Substitutions in a nanobody designed against FlaI

The target was the flagellar rod protein FlaI from Vibrio sp. 10N.286.49.B3.

Target sequence: MDELNQLRDLDHQLMTKLHQSEINSEEISVLVDTREQRLNSILSKLAQDPSLKSCPQWHEAVVRTKTLLELMESETQRAGQALVKYRHGNKSVQQYKKFL

Starting nanobody, numbered sequentially along the chain: QVKLEESGGGSVQAGGSLRLSCAASGHTFEEYLMGWFRQVPGKEREGVARIYSSGGFTWYADSVRDRFTISQDNAKNTVYLQMNSLKLEDTAIYYCTLGGGGPDYAGPFDDVWGQGTQVTVSS

All structures and outcomes here were predicted by computation, and none was measured in a laboratory.

Round 1 changed the nanobody's tyrosine 52 to phenylalanine and glycine 99 to asparagine, and was strongly favored by the calculation. In CDR2, Phe52 kept tyrosine's packing against target Met15, Arg64 and Thr67, while Asn99 in CDR3 only grazed target Val63 and Lys66, as glycine had. Nanobody Glu31 gained a salt bridge to target Arg8 and hydrogen bonds to His12 and Glu60. Neither substitution could be credited alone, and both entered the running best.

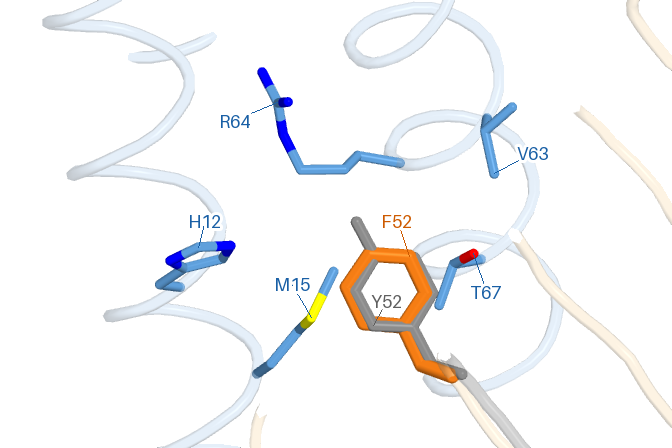
Tyrosine 52 to phenylalanine near target Met15, Arg64 and Thr67, with the old side chain gray, the new one orange and target residues blue. Each close-up shows one of several predicted models, with close polar atoms joined by dashes; the description keeps to bonds found in a majority of the models.

Round 2 combined glutamate 31 to glycine with asparagine 99 to aspartate. The calculation strongly disfavored it and found no reliable pose. Glycine lacked the carboxylate with which Glu31, in CDR1, had engaged target Arg8, His12 and Arg64. This was a plausible cause, although the new charge at position 99 may also have mattered.

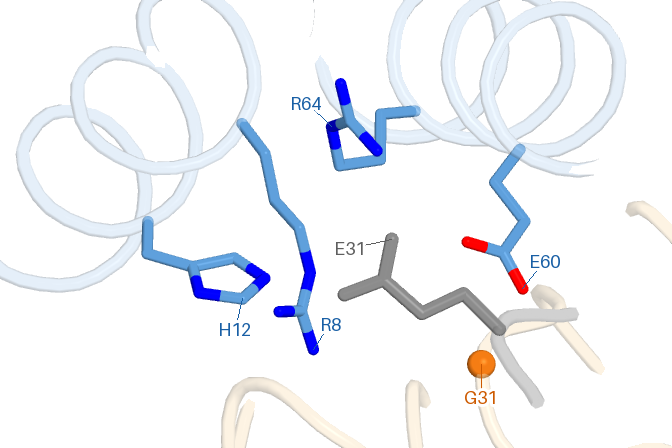
Glutamate 31 to glycine, overlaid on the earlier pose, with target Arg8, His12, Glu60 and Arg64.

In round 3, threonine 58 to leucine and asparagine 99 to glutamine were disfavored. The pose shifted, and the backbone hydrogen bond to target His19 passed from nanobody position 58 to Gly56. Gln99 still made only marginal contact, while Glu31 lost its salt bridge to target Arg8, suggesting a cost away from the substituted sites.

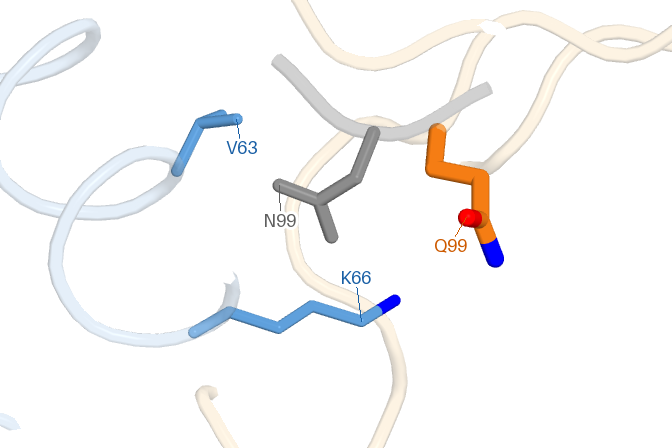
Asparagine 99 to glutamine beside target Val63 and Lys66.

Round 4 introduced serine 54 to valine and glycine 102 to lysine, which the calculation favored. Val54 gave up serine's faint contact with target His12, and Lys102 brushed target Lys66 and Glu70, where glycine had made no consistent contact. These small changes did not clearly explain the gain. The variant became the running best.

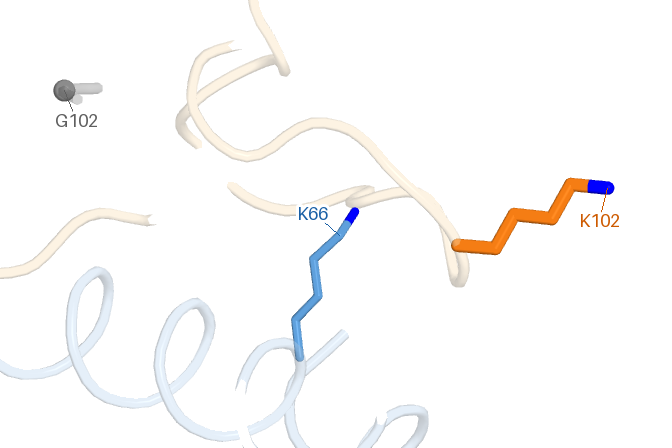
Glycine 102 to lysine near target Lys66, with the earlier nanobody overlaid on the new pose.

Round 5 tested aspartate 104 to tyrosine and phenylalanine 109 to tryptophan, and the calculation was essentially indifferent. Tyr104 reached target Leu69, which aspartate had not, and the ring at position 109 moved from target His59 to Val62. The added hydrophobic contact brought no evident advantage, and the running best stood.

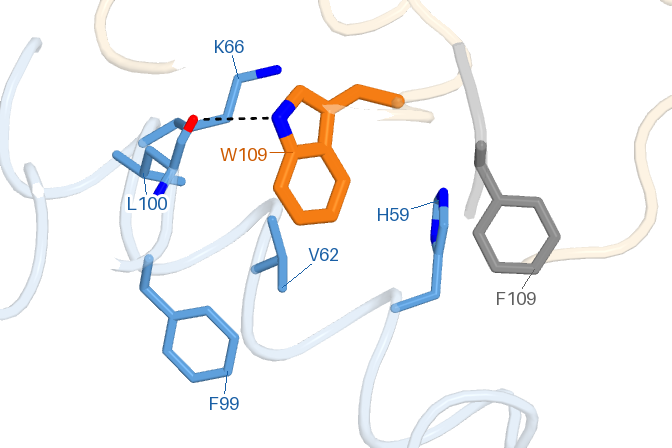
Phenylalanine 109 to tryptophan among target His59, Val62 and Lys66.

Round 6 changed glycine 101 to aspartate, tyrosine 105 to phenylalanine and phenylalanine 109 to glutamine, a set that was strongly disfavored. Phe105 retained contact with target Lys66 and added Tyr96. However, Asp101 placed a negative charge near target Glu70, and Gln109 lost the aromatic packing on target His59. Either could have outweighed the new contact.

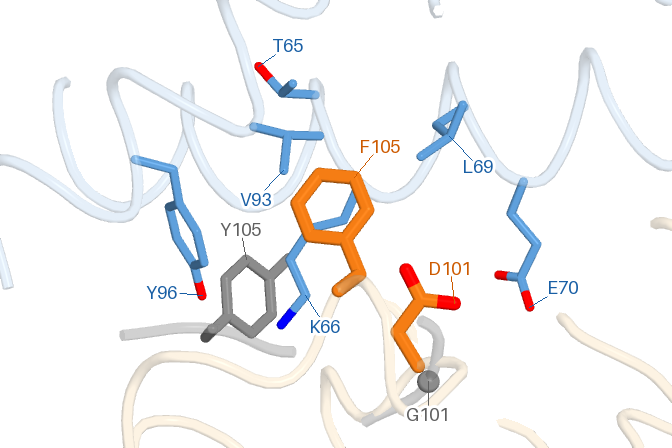
Tyrosine 105 to phenylalanine and glycine 101 to aspartate near target Lys66, Glu70 and Tyr96, with the earlier nanobody overlaid.

Tryptophan 59 to aspartate and proline 103 to arginine followed in round 7 and were heavily disfavored. The broad Trp59 ring had covered target Thr67, Glu70, Leu71 and Ser74, whereas aspartate only grazed Leu71. Arg103 kept proline's contact with target Leu69 and added a salt bridge to Glu73, apparently too little to compensate.

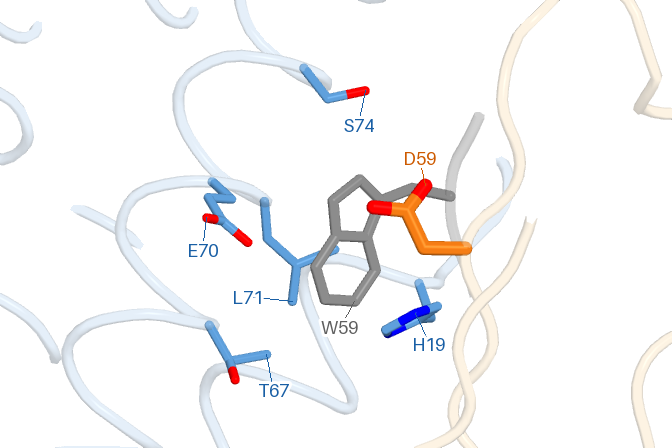
Tryptophan 59 to aspartate against target Thr67, Glu70, Leu71 and Ser74.

Round 8 paired phenylalanine 57 to leucine with tyrosine 105 to arginine, and the calculation strongly disfavored the result. The smaller Leu57 still met target Met15 and His19 but no longer Thr16. Arg105 lost tyrosine's packing on target Lys66, so either lost ring could have contributed.

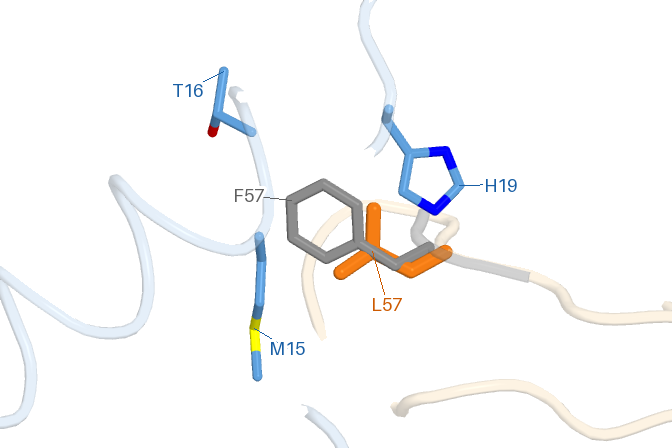
Phenylalanine 57 to leucine beside target Met15, Thr16 and His19.

In round 9, phenylalanine 29 to glutamine, tyrosine 105 to arginine and phenylalanine 109 to tryptophan were neither favored nor disfavored, and were not retained. Gln29 kept target His59 but lost Pro56, Arg105 again lacked a stable contact, and Trp109 again moved to target Val62. Tolerance of Arg105 here pointed to Leu57 as the likelier liability in round 8, although the accompanying substitutions differed.

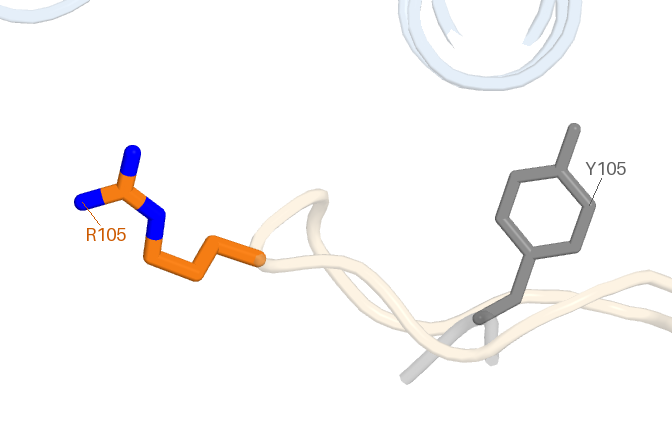
Tyrosine 105 to arginine, with the earlier nanobody overlaid and no target residue close enough to draw.

Round 10 brought together phenylalanine 57 to leucine, asparagine 99 to isoleucine and tyrosine 105 to lysine. It was strongly disfavored. In a shifted pose, Leu57 held only target His19, and Lys105 left target Lys66 for a slight contact with Leu100. Ile99 packed on target Lys66 but lost the Val63 contact and backbone hydrogen bond to Lys66 that Asn99 made in the running best. The result again suggested a need for a ring at position 57, without isolating it.

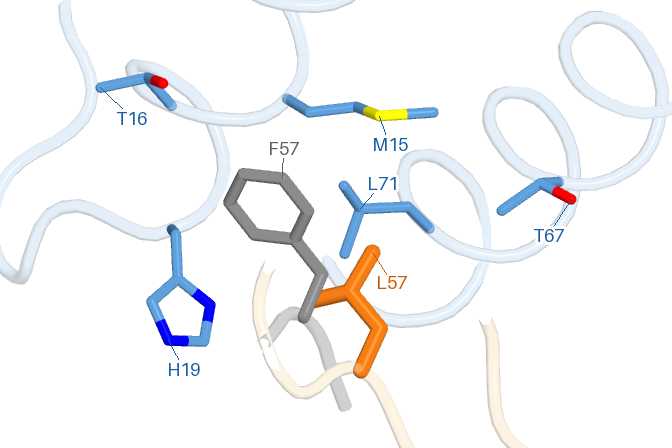
Phenylalanine 57 to leucine with target Met15, Thr16, His19, Thr67 and Leu71.

Round 11 changed glycine 100 to threonine, aspartate 104 to tyrosine and phenylalanine 109 to tryptophan, and was favored. The pose shifted, and Trp109 left phenylalanine's site on target His59 to pack against Thr65, Lys66, Leu69, Tyr96, Lys97 and Leu100, with a backbone hydrogen bond to Lys66. Tyr104 made no lasting contact, and Thr100 only brushed target His59, Glu60 and Val63, where glycine had brushed Lys66. Since Thr100 was the sole difference from round 5, it probably acted by reshaping CDR3 so that the tryptophan could seat. All three substitutions joined the running best.

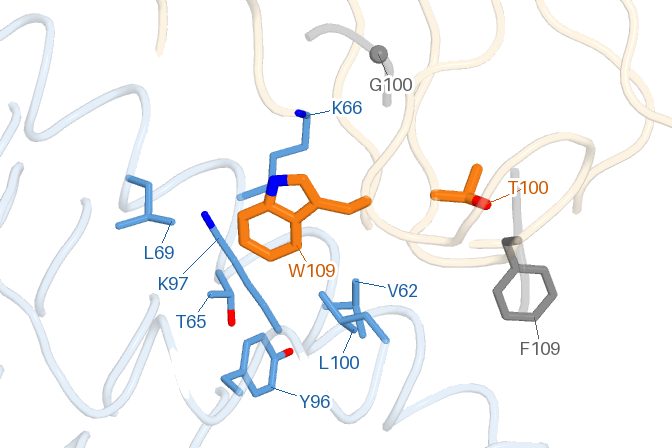
Phenylalanine 109 to tryptophan and glycine 100 to threonine with target Thr65, Lys66, Leu69, Tyr96, Lys97 and Leu100, and the earlier nanobody overlaid.

The calculation strongly disfavored round 12, arginine 50 to lysine with threonine 100 to arginine. Lys50 preserved the salt bridge to target Glu70, and Arg100 remained marginal, so direct contacts explained little. Nanobody Asn99 and Lys102 lost their packing on target Val63 and His59, respectively, which hinted at a disturbed CDR3.

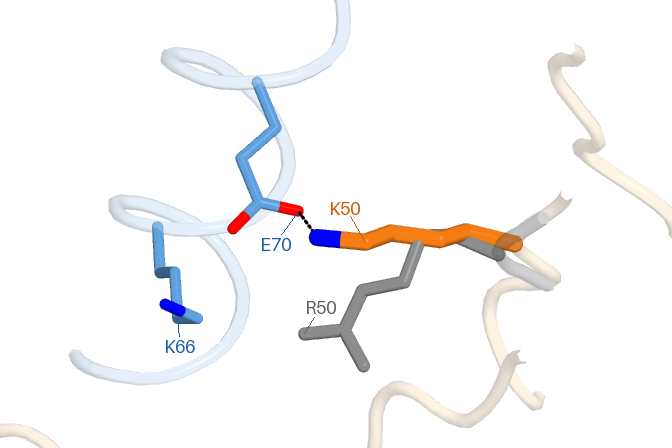
Arginine 50 to lysine near target Lys66 and Glu70.

Round 13 reverted phenylalanine 52 to tyrosine and lysine 102 to glycine, and was disfavored. Position 52 kept the same partners, but Gly102 scarcely reached target His59, on which Lys102 now packed. Nanobody Glu31 and Trp109 also lost packing on target Arg64 and Leu69, respectively. At least one of the two replaced residues therefore appeared useful.

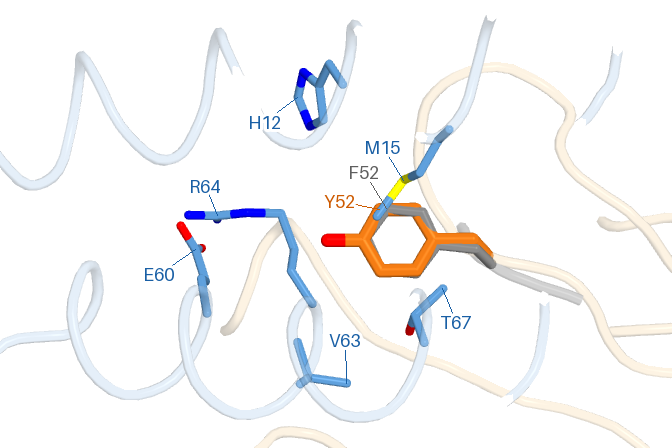
Phenylalanine 52 to tyrosine among target Met15, Arg64 and Thr67.

In round 14, tyrosine 105 to glutamate and alanine 106 to glutamate left the calculation's preference about unchanged. Neither position contacted the target consistently before or after, which probably allowed both to accept a charge. The substitutions were not kept.

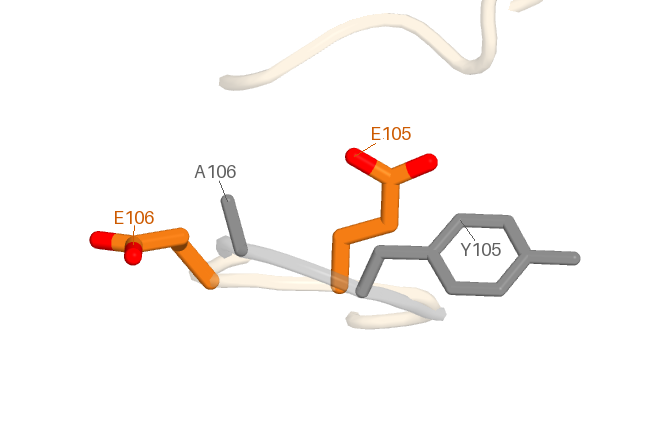
Tyrosine 105 and alanine 106 to glutamate, with no target residue close enough to draw.

Round 15 combined glycine 56 to leucine with aspartate 111 to serine and was disfavored by the calculation. Glycine had only skimmed target His19, whereas Leu56 packed on Met15 and His19 and formed a backbone hydrogen bond to the latter. Ser111, however, lost the salt bridge to target Lys66, possibly the greater effect.

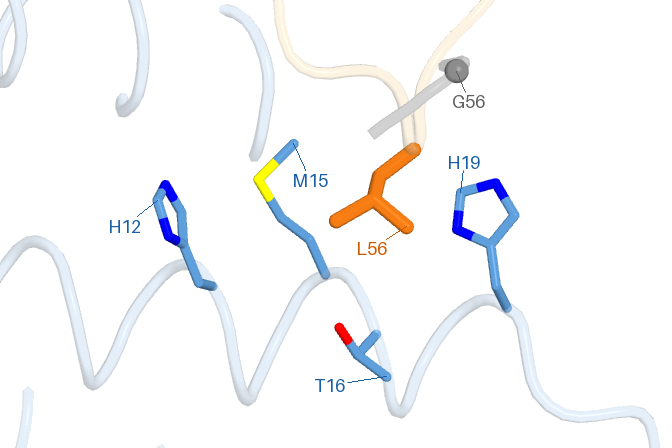
Glycine 56 to leucine near target Met15 and His19, with the earlier nanobody overlaid.

Round 16 changed phenylalanine 29 to asparagine, glutamate 31 to tyrosine and tyrosine 32 to methionine, and was strongly disfavored. The nanobody adopted a different pose. Asn29 lost target Pro56 and His59, Met32 lost a faint contact with Val63, and Tyr31 lay on Val63 and Lys66 instead of bonding to His12 and Arg64. As in round 2, the result suggested that Glu31 helped anchor CDR1.

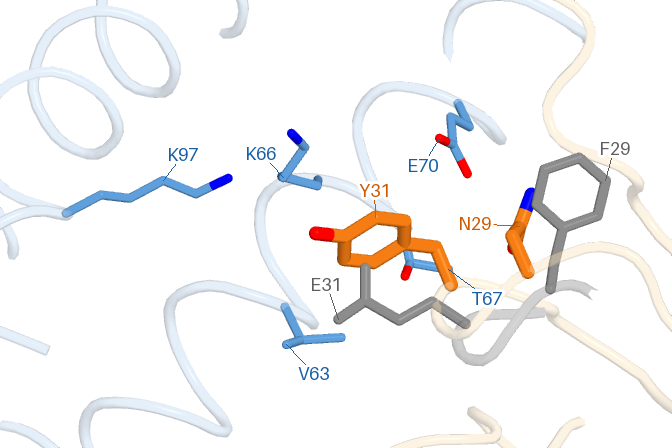
Glutamate 31 to tyrosine and phenylalanine 29 to asparagine near target Val63 and Lys66, with the earlier nanobody overlaid.

In round 17, arginine 50 to histidine, proline 103 to isoleucine and aspartate 111 to serine were strongly disfavored, and no dependable pose emerged. Arg50 and Asp111 had formed salt bridges to target Glu70 and Lys66, while Pro103 had only grazed His59. Removing both charge pairs was a likely cause, though losing the rigid proline may have contributed.

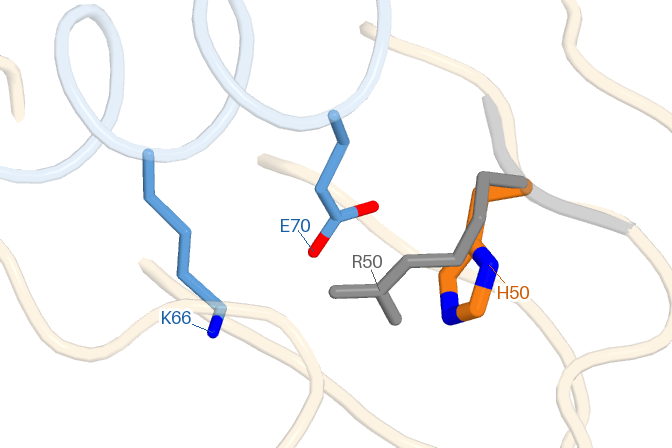
Arginine 50 to histidine, overlaid on the earlier pose, with target Lys66 and Glu70.

The best design overall came from round 11 and carried Phe52, Val54, Asn99, Thr100, Lys102, Tyr104 and Trp109. The calculation strongly favored it over the start and predicted its interface with confidence.

Final sequence: QVKLEESGGGSVQAGGSLRLSCAASGHTFEEYLMGWFRQVPGKEREGVARIFSVGGFTWYADSVRDRFTISQDNAKNTVYLQMNSLKLEDTAIYYCTLNTGKPYYAGPWDDVWGQGTQVTVSS

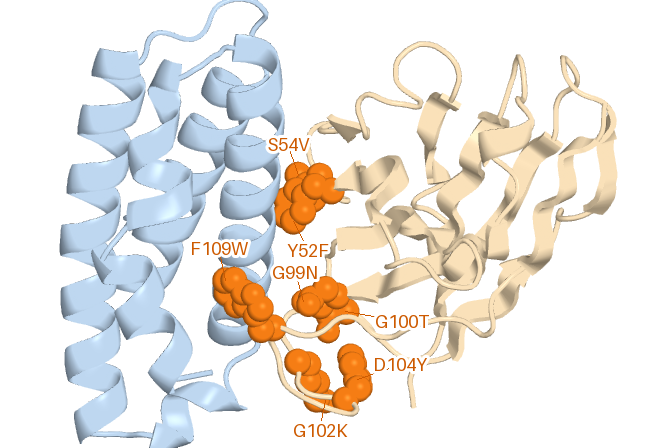
The final complex, with the target pale blue, the nanobody pale orange and side chains that differ from the start as orange spheres.

The predictions favored aromatic side chains against the target's helices: Phe52 on target Met15, Arg64 and Thr67, Phe57 on Met15, Thr16 and His19, and Trp59 on Thr67, Glu70, Leu71 and Ser74. Trp109 filled the patch around target Leu69 and Tyr96, but only when accompanied by Thr100. The favored charge pairs joined nanobody Glu31 to target Arg64, Arg50 to target Glu70, and Asp111 to target Lys66. Asn99 and Lys102 added packing on target Val63 and His59, respectively, while positions 105 and 106 tolerated charge in the final pose. Because substitutions were always tested in combination, these assignments remained inferences. The predictions argued against shrinking the rings at positions 57 and 59, removing the salt bridges, placing an acid near target Glu70, or replacing Asn99, even when the variant gained contacts elsewhere.